Engineer: How does a binder grip a surface where glutamines, a tyrosine and charged side chains sit together? Burying polar groups costs them their hydrogen bonds to water. The target is a DUF600 family protein from Pseudoalteromonas, and the binder is a nanobody, each numbered sequentially along its chain.

Target: MREENRQVPQQLGQYLYQQIKEPWSEARLVLDYHDDNMPRCSAFYYDTSTPKQAHVIPVSDEISVLFLSLFENATANQEENWQKAIFSVQRSGQFSLNFETTENED

Starting nanobody: EVKLVESGGGLVQPGGSLRLSCAASGFIVKDYIMGWYRQTPGKQRDLVADIYTDGRTVYGDSVKGRFTISRDNTKNTVYLQMNSLKPEDTAVYYCAAVYFEELGGPYWGQGTQVTVSS

Structure prediction before any mutation:
Amino acid sequence: MREENRQVPQQLGQYLYQQIKEPWSEARLVLDYHDDNMPRCSAFYYDTSTPKQAHVIPVSDEISVLFLSLFENATANQEENWQKAIFSVQRSGQFSLNFETTENED
Amino acid sequence: EVKLVESGGGLVQPGGSLRLSCAASGFIVKDYIMGWYRQTPGKQRDLVADIYTDGRTVYGDSVKGRFTISRDNTKNTVYLQMNSLKPEDTAVYYCAAVYFEELGGPYWGQGTQVTVSS
Repeated sequence: MREENRQVPQQLGQYLYQQIKEPWSEARLVLDYHDDNMPRCSAFYYDTSTPKQAHVIPVSDEISVLFLSLFENATANQEENWQKAIFSVQRSGQFSLNFETTENED
Repeated sequence: EVKLVESGGGLVQPGGSLRLSCAASGFIVKDYIMGWYRQTPGKQRDLVADIYTDGRTVYGDSVKGRFTISRDNTKNTVYLQMNSLKPEDTAVYYCAAVYFEELGGPYWGQGTQVTVSS
């Protein structure tokens, strides 16, 4: 019987965590979703020795597709024109998922 | 029910060794990132070591070369071998299973005290 990792947050969080080869405090996966077919996924983390400097995490196509599906499912019945999703994780396993419109460009 | 039980802590002299064990039940350790953390009073828990699902490991800078994390999947147990212990290693050591899914937080054991003193 295979172990069930059925939820997308577990898959995304475990991917981000395992890309990091040093102690870290926070990792983020960011989807920039636009109506023009050009969604972009990027990811980065902050290490514990230079906590304000972001370090790039490579994002696989599989992870990009998975995060896009999470975004589309979460926003399917909402009136807002969400254009960005931010999945943030801490080493503890705590996470947040936030959606933004273009008005939150900062 | 998920449960993590640490053991193997104690009092040891500087330069000594200890082996901590973390017996897990309610989940299969090889499918999760497992880790050891330590905490001194008034401070946050610090990473000591992680072991990833594929067996790769990461260590905190202060313990590299002295500590080794490992796991025995047949016993569903994670270990921390601690060599060349220093007074600065004195802390409560916690085993953690990293879990992002439903509750968002890791599962923690109750901790085991390690004291390094002359």

Analyst: All structures and outcomes here are computed, not measured. Each variant changes the binder and is compared with the parent, the best design so far.

Engineer: Take valine in place of Asp50 and glutamine in place of Thr53, in CDR2. Asp50 hydrogen-bonds to target Tyr17 and forms a salt bridge with Arg91; Thr53 hydrogen-bonds to target Gln18. Does binding go down?

Analyst: Yes, predicted binding drops sharply, with no reliable pose. Valine cannot replace those polar contacts, though either change could be responsible.

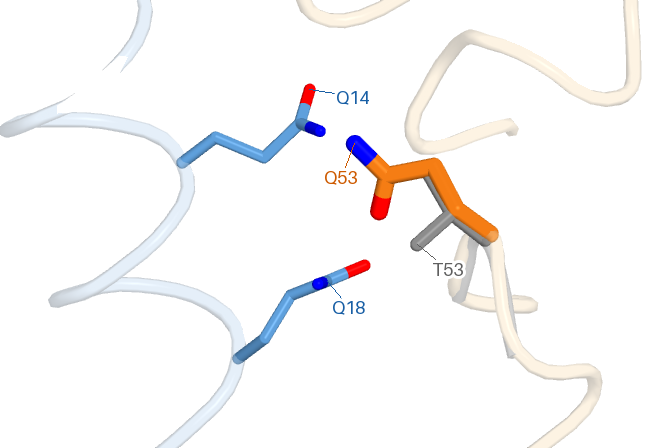
Glutamine (orange) in place of Thr53 (gray), overlaid on the parent's pose, with target Gln14 and Gln18 (blue). Here and below, any dashes link polar atoms that lie close in one sampled model; the text goes by what most predictions agree on, which may be fewer bonds.

Engineer: In CDR3, Phe100 rests against target Gln10, Gly13, Gln14, Tyr17, Val89 and Gly93, and Pro106 against target Ser92. True or false: leucine in place of Phe100 with methionine in place of Pro106 changes binding very little.

Analyst: False; predicted binding deteriorates badly, and the pose is uncertain. The ring spans helix and strand, which leucine may not manage, but losing proline could also matter.

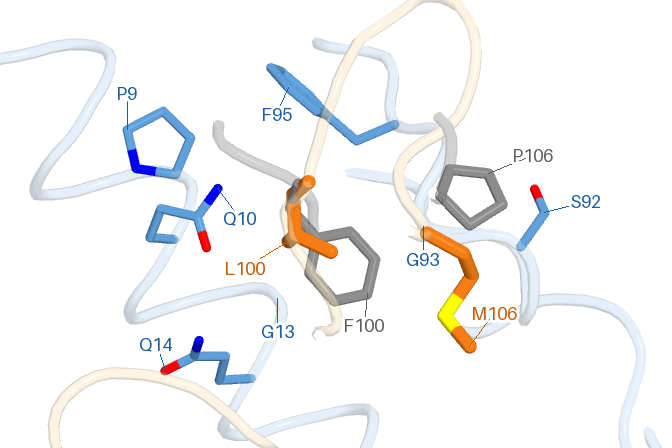
Leucine in place of Phe100 and methionine in place of Pro106, with target Gln10 and Ser92.

Engineer: Ile33, in CDR1, lies against target Gln14, Tyr17 and Gln18. Is it correct that valine in its place outperforms the parent?

Analyst: Incorrect; it is predicted to underperform, with no dependable placement. Valine is one carbon smaller and probably fills that space less well.

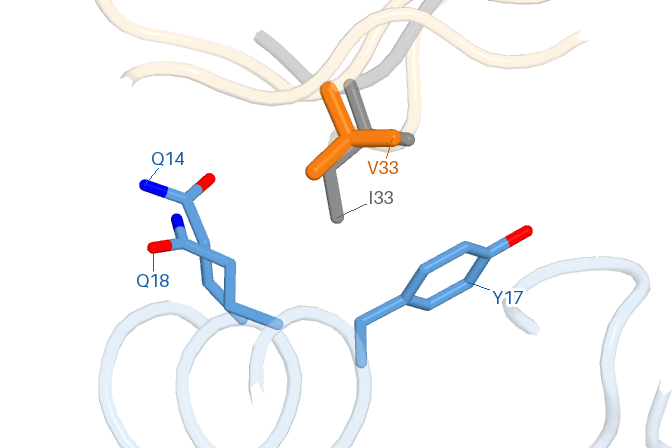
Valine in place of Ile33, with target Gln14, Tyr17 and Gln18.

Engineer: Would asparagine in place of Tyr99, with leucine in place of Phe100, loosen the hold? Tyr99 only grazes target Gln10 and Gly93, beside Phe100's broad contact.

Analyst: Yes, the modelled hold loosens greatly. New contacts are unresolved, and losing either CDR3 ring could be the cause.

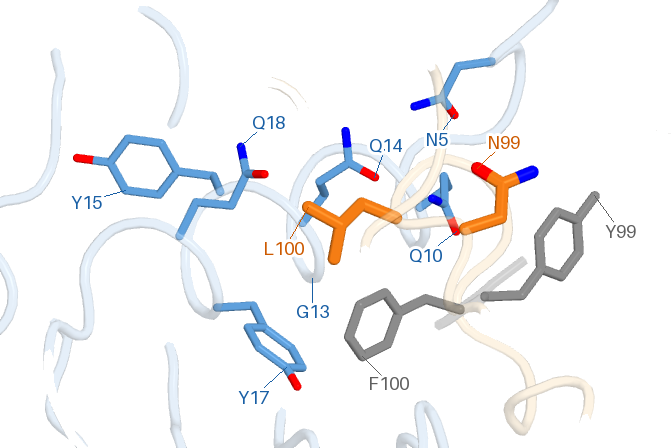
Asparagine in place of Tyr99 and leucine in place of Phe100, overlaid on the parent's pose, with target Gln10 and Tyr17.

Engineer: Would tryptophan in place of Phe100, with alanine in place of Gly104, destabilise the complex? Phe100 bridges helix and strand, while Gly104 pairs backbones with target Gln94.

Analyst: Yes, it is likely much less stable, and no clear pose emerges. Tryptophan may be too large, or the loop may need glycine's flexibility.

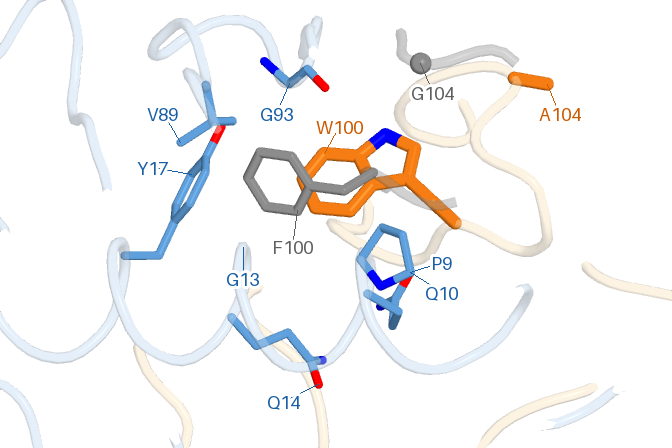
Tryptophan in place of Phe100 and alanine in place of Gly104, with target Gly13, Tyr17 and Gly93.

Engineer: Consider leucine in place of Ile28, which has no lasting target contact, and threonine in place of Ile33, which lies on the helix. Does this CDR1 variant retain, exceed or fall short of the parent's binding?

Analyst: It falls far short in the prediction, without a trustworthy pose. Threonine, like valine, may underfill position 33, though the changes aren't separated.

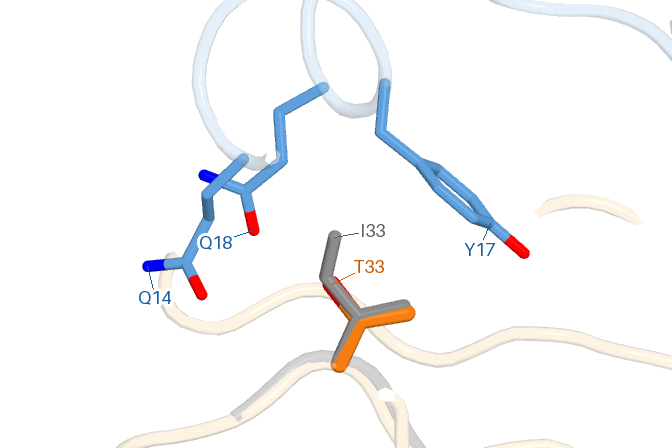
Threonine in place of Ile33, overlaid on the parent's pose, with target Gln14, Tyr17 and Gln18.

Engineer: Does binding go down with asparagine in place of both Asp50 and Tyr59? Asp50 meets target Tyr17 and Arg91; Tyr59 has no steady target partner.

Analyst: Yes, computed binding goes down, and the placement is unclear. A neutral amide may accept the tyrosine's hydrogen bond less well, or Tyr59 may support CDR2.

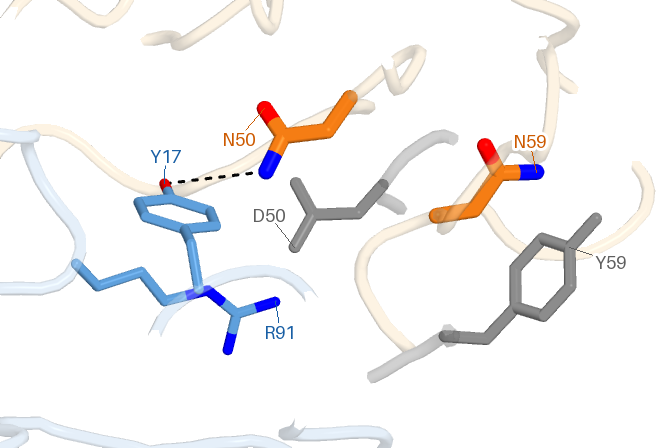
Asparagine in place of Asp50 and Tyr59, with target Tyr17 and Arg91.

Engineer: Val98, in CDR3, touches target Tyr17, and Gly104 bonds to target Gln94. True or false: tyrosine in place of Val98 with leucine in place of Gly104 makes little difference.

Analyst: False; predicted binding deteriorates severely. No pose is reliable, but either larger side chain could crowd the interface.

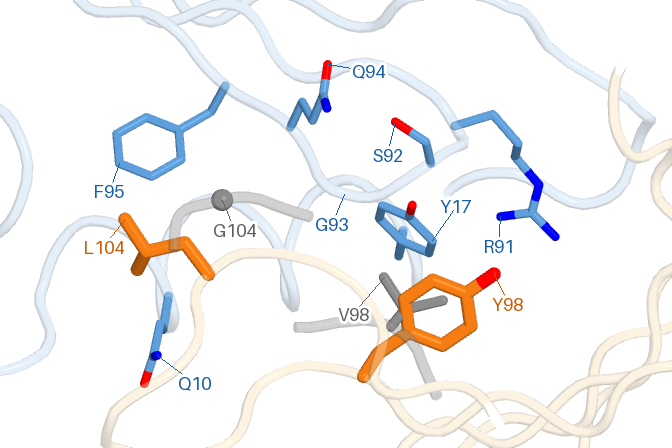
Tyrosine in place of Val98 and leucine in place of Gly104, with target Tyr17 and Gln94.

Engineer: Take asparagine in place of Asp50, the partner of target Tyr17 and Arg91, and histidine in place of Tyr99, which brushes target Gln10 and Gly93. Is it correct that this outperforms the parent?

Analyst: Incorrect; it is expected to underperform by far, with contacts unresolved. The other Asn50 variant suffers less, hinting that Tyr99 matters.

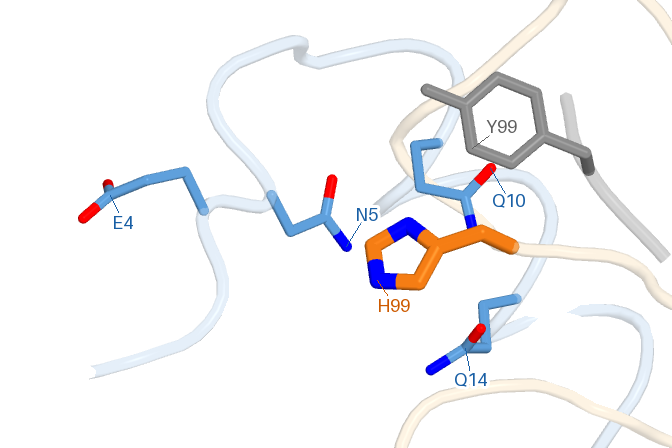
Histidine in place of Tyr99, overlaid on the parent's pose, with target Gln10 and Gln14.

Engineer: Would leucine in place of Asp50, with histidine in place of Gly105, loosen the hold? Asp50 has those same partners; Gly105, in CDR3, skims target Ser92, Gly93 and Gln94.

Analyst: Yes, the predicted hold loosens, leaving no convincing pose. Leucine's side chain cannot hydrogen-bond, and histidine may lack room.

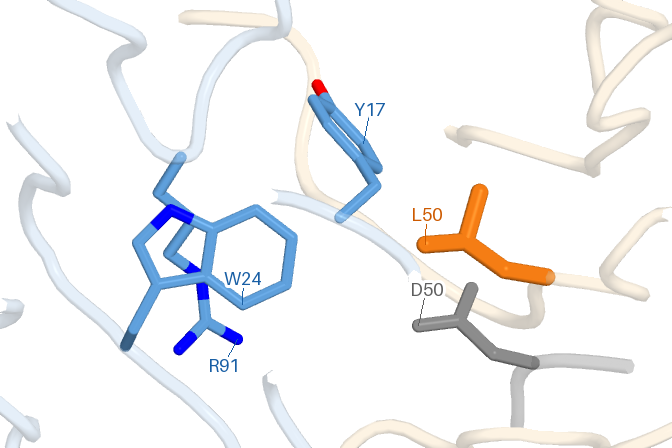
Leucine in place of Asp50, with target Tyr17 and Arg91.

Engineer: Would asparagine in place of Glu101 destabilise the complex? That CDR3 glutamate hardly reaches target Phe95.

Analyst: No, the complex is likely stabilised. Asn101 lightly touches target Gly93, Gln94 and Phe95, too little to explain the gain; perhaps a neutral residue is easier to bury. This variant becomes the parent.

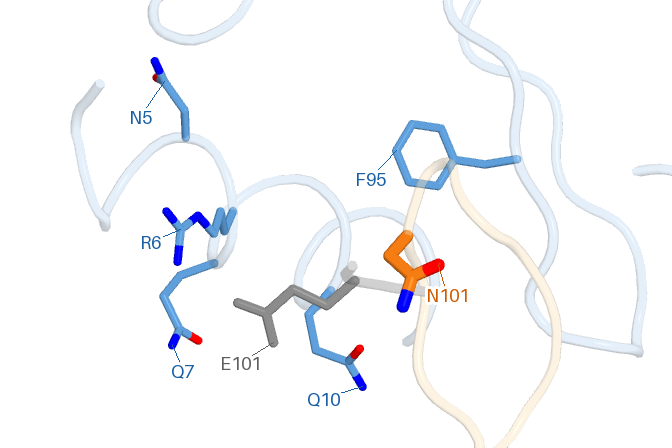
Asparagine in place of Glu101, with target Gln10 and Phe95.

Engineer: Does valine in place of both Phe100 and Glu102 retain, exceed or fall short of this parent's binding? Phe100 spans helix and strand, and Glu102 leans on target Phe95.

Analyst: It falls far short in predicted binding, with no settled pose. Losing the ring is a plausible cause, though Glu102 may contribute.

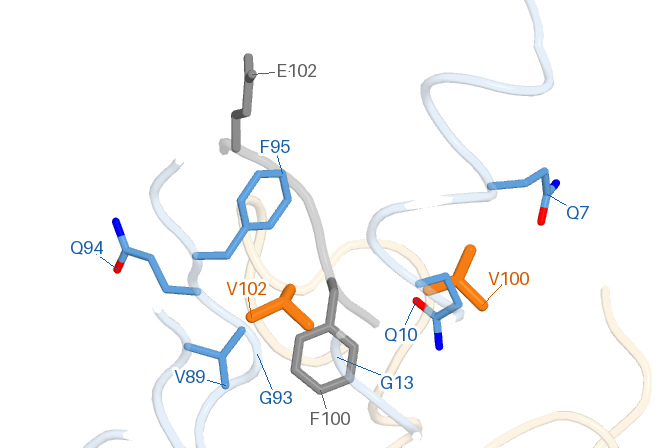
Valine in place of Phe100 and Glu102, overlaid on the parent's pose, with target Gln10, Val89 and Phe95.

Engineer: Does binding go down with tyrosine in place of Asp31, in CDR1, whose backbone hydrogen-bonds to target Gln14?

Analyst: No, predicted binding stays about level. The bond persists, presumably because it needs no particular side chain. The parent keeps Asp31.

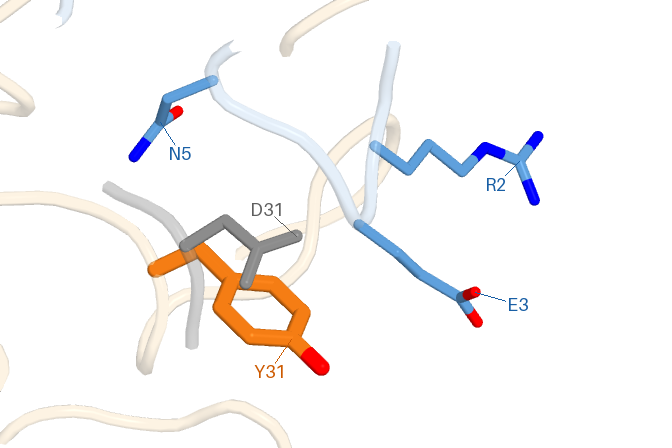
Tyrosine in place of Asp31, with target Arg2, Glu3 and Asn5.

Engineer: In this parent, Tyr99 rests on target Gln10. True or false: asparagine in its place, alone, changes binding very little.

Analyst: False; computed binding deteriorates steeply, and the pose is undetermined. The ring probably covers that glutamine or braces CDR3.

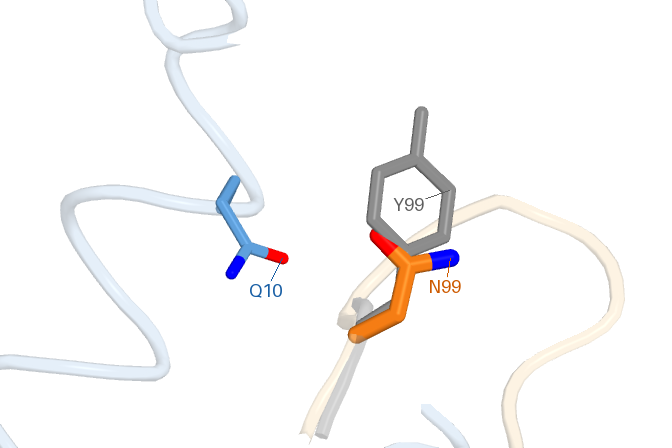
Asparagine in place of Tyr99, with target Gln10.

Engineer: Is it correct that proline in place of Thr53, with glutamine in place of Gly105, outperforms the parent? Thr53 bonds to target Gln18 through backbone and side chain; Gly105 skims target Ser92 through Gln94.

Analyst: Incorrect; it is predicted to underperform heavily, without a credible placement. Proline lacks both the hydroxyl and the backbone NH, which may explain it, as might crowding at 105.

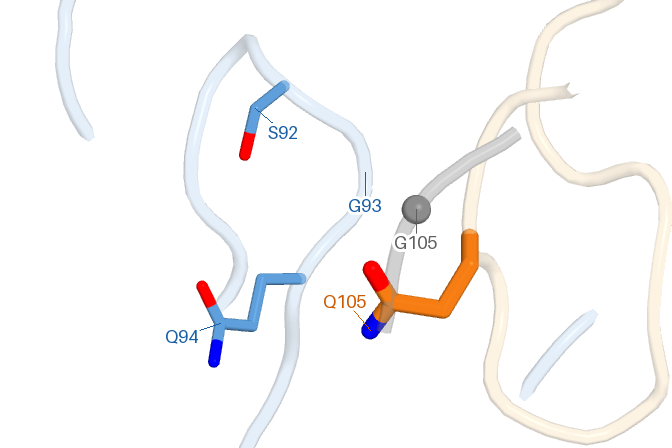
Glutamine in place of Gly105, with target Ser92, Gly93 and Gln94.

Engineer: Would arginine in place of Tyr52 loosen the hold? This CDR2 tyrosine lies on target Tyr17 and Gln18 and hydrogen-bonds to the backbone of Ile20.

Analyst: No, the modelled hold is about unchanged. Arg52 keeps the packing and bonds to all three backbones, perhaps offsetting the loss of binder Asp50's salt bridge to target Arg91. The parent stays.

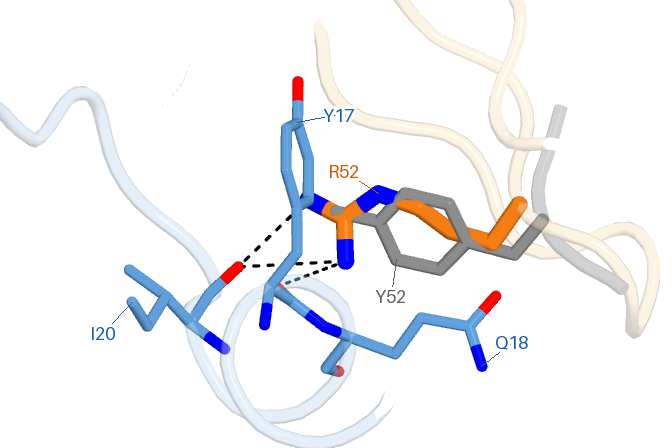
Arginine in place of Tyr52, with target Tyr17, Gln18 and Ile20.

Engineer: Would arginine in place of Tyr52, plus tyrosine in place of Arg56, destabilise the complex? Arg56 bonds to target Gln18's backbone and sits near the positive target Lys21.

Analyst: No, it is likely stabilised. Tyr56 lies against target Lys21, while Arg52 nears that lysine and bonds to the backbones of target Tyr17 and Ile20. Target Arg91 loses its salt bridge but gains contact with binder framework Leu47. Since Arg52 alone is neutral, Tyr56 probably brings the gain, its ring suiting lysine's hydrocarbon stem. Both changes carry forward.

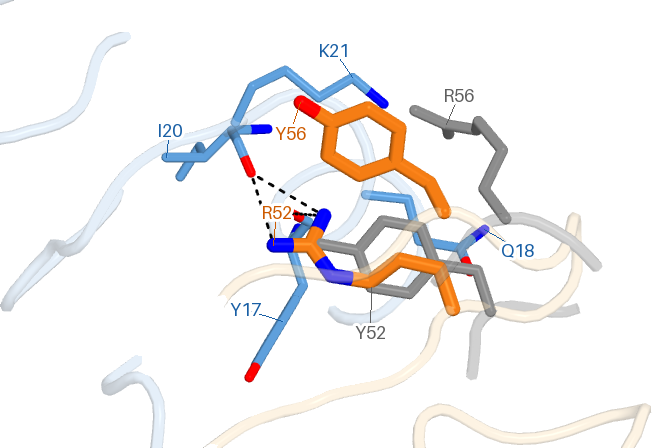
Arginine in place of Tyr52 and tyrosine in place of Arg56, with target Tyr17, Ile20 and Lys21.

Engineer: Take tyrosine in place of Asp31, backbone-bonded to target Gln14, and tryptophan in place of Val58, in CDR2, which touches target Lys21. Does this retain, exceed or fall short of the parent's binding?

Analyst: It is predicted to exceed it. Tyr31 keeps the bond, Trp58 meets target Pro23, and binder Asn101 pairs backbones with target Phe95. Binder Arg52 no longer sits close to the lysine's charge. Tyr31 is neutral in an earlier parent, so tryptophan against proline is the likelier cause. Both changes carry forward.

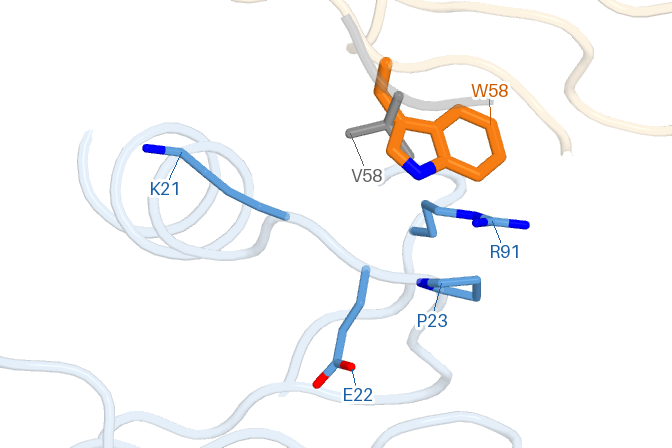
Tryptophan in place of Val58, with target Lys21 and Pro23.

Engineer: Does binding go down with leucine in place of Tyr31, bonded to target Gln14, and tyrosine in place of Val98, against target Tyr17?

Analyst: Yes, predicted binding drops sharply. Yet both contacts survive, Tyr98 adds target Ser92 and a backbone bond to Gln10, and binder Glu102 gains one to target Gln94. These contacts don't explain the loss; bulk at 98 may strain the fit.

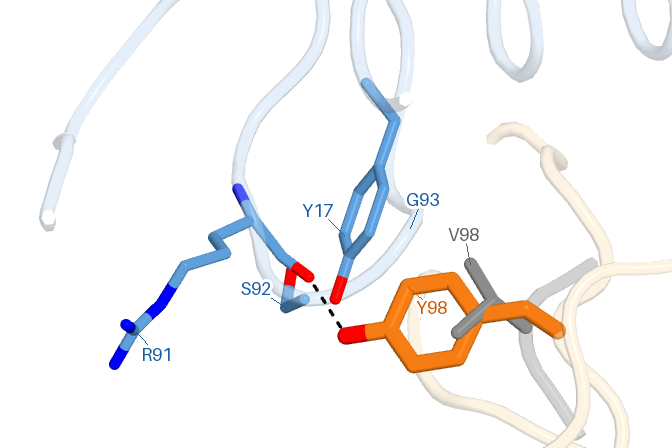
Tyrosine in place of Val98, with target Tyr17 and Ser92.

Engineer: Which design is best overall?

Analyst: The one carrying Tyr31, Arg52, Tyr56, Trp58 and Asn101. It is predicted to bind far better than the start, with moderate confidence in its interface.

Final nanobody: EVKLVESGGGLVQPGGSLRLSCAASGFIVKYYIMGWYRQTPGKQRDLVADIRTDGYTWYGDSVKGRFTISRDNTKNTVYLQMNSLKPEDTAVYYCAAVYFNELGGPYWGQGTQVTVSS

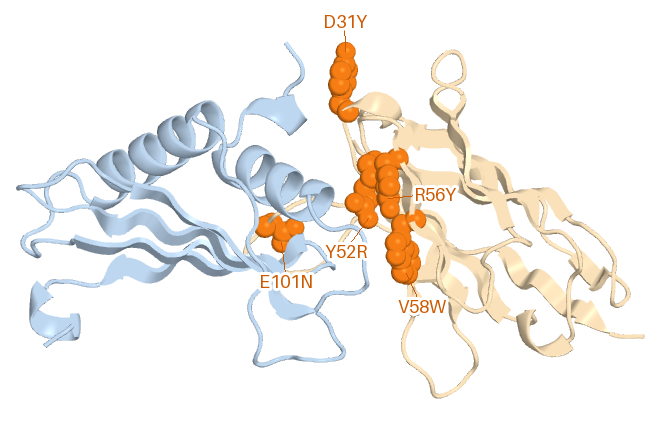
The final complex, target pale blue and binder pale orange, with changed side chains as orange spheres.

Engineer: What does this target want from a binder?

Analyst: The predictions favor binder Ile33, Val98 and Phe100 around target Tyr17, with Asp50 hydrogen-bonding to it and Thr53 to target Gln18. They favor tyrosine at binder position 99, neutral asparagine at 101, and aromatics at 56 and 58 against target Lys21 and Pro23. Position 52 accepts tyrosine or arginine, and 31 aspartate or tyrosine.

They disfavor shrinking Ile33 or removing Tyr99's ring. Replacing Asp50, Thr53 or Phe100, or enlarging Val98, Gly104 or Gly105, also looks risky, though that evidence comes only from paired changes.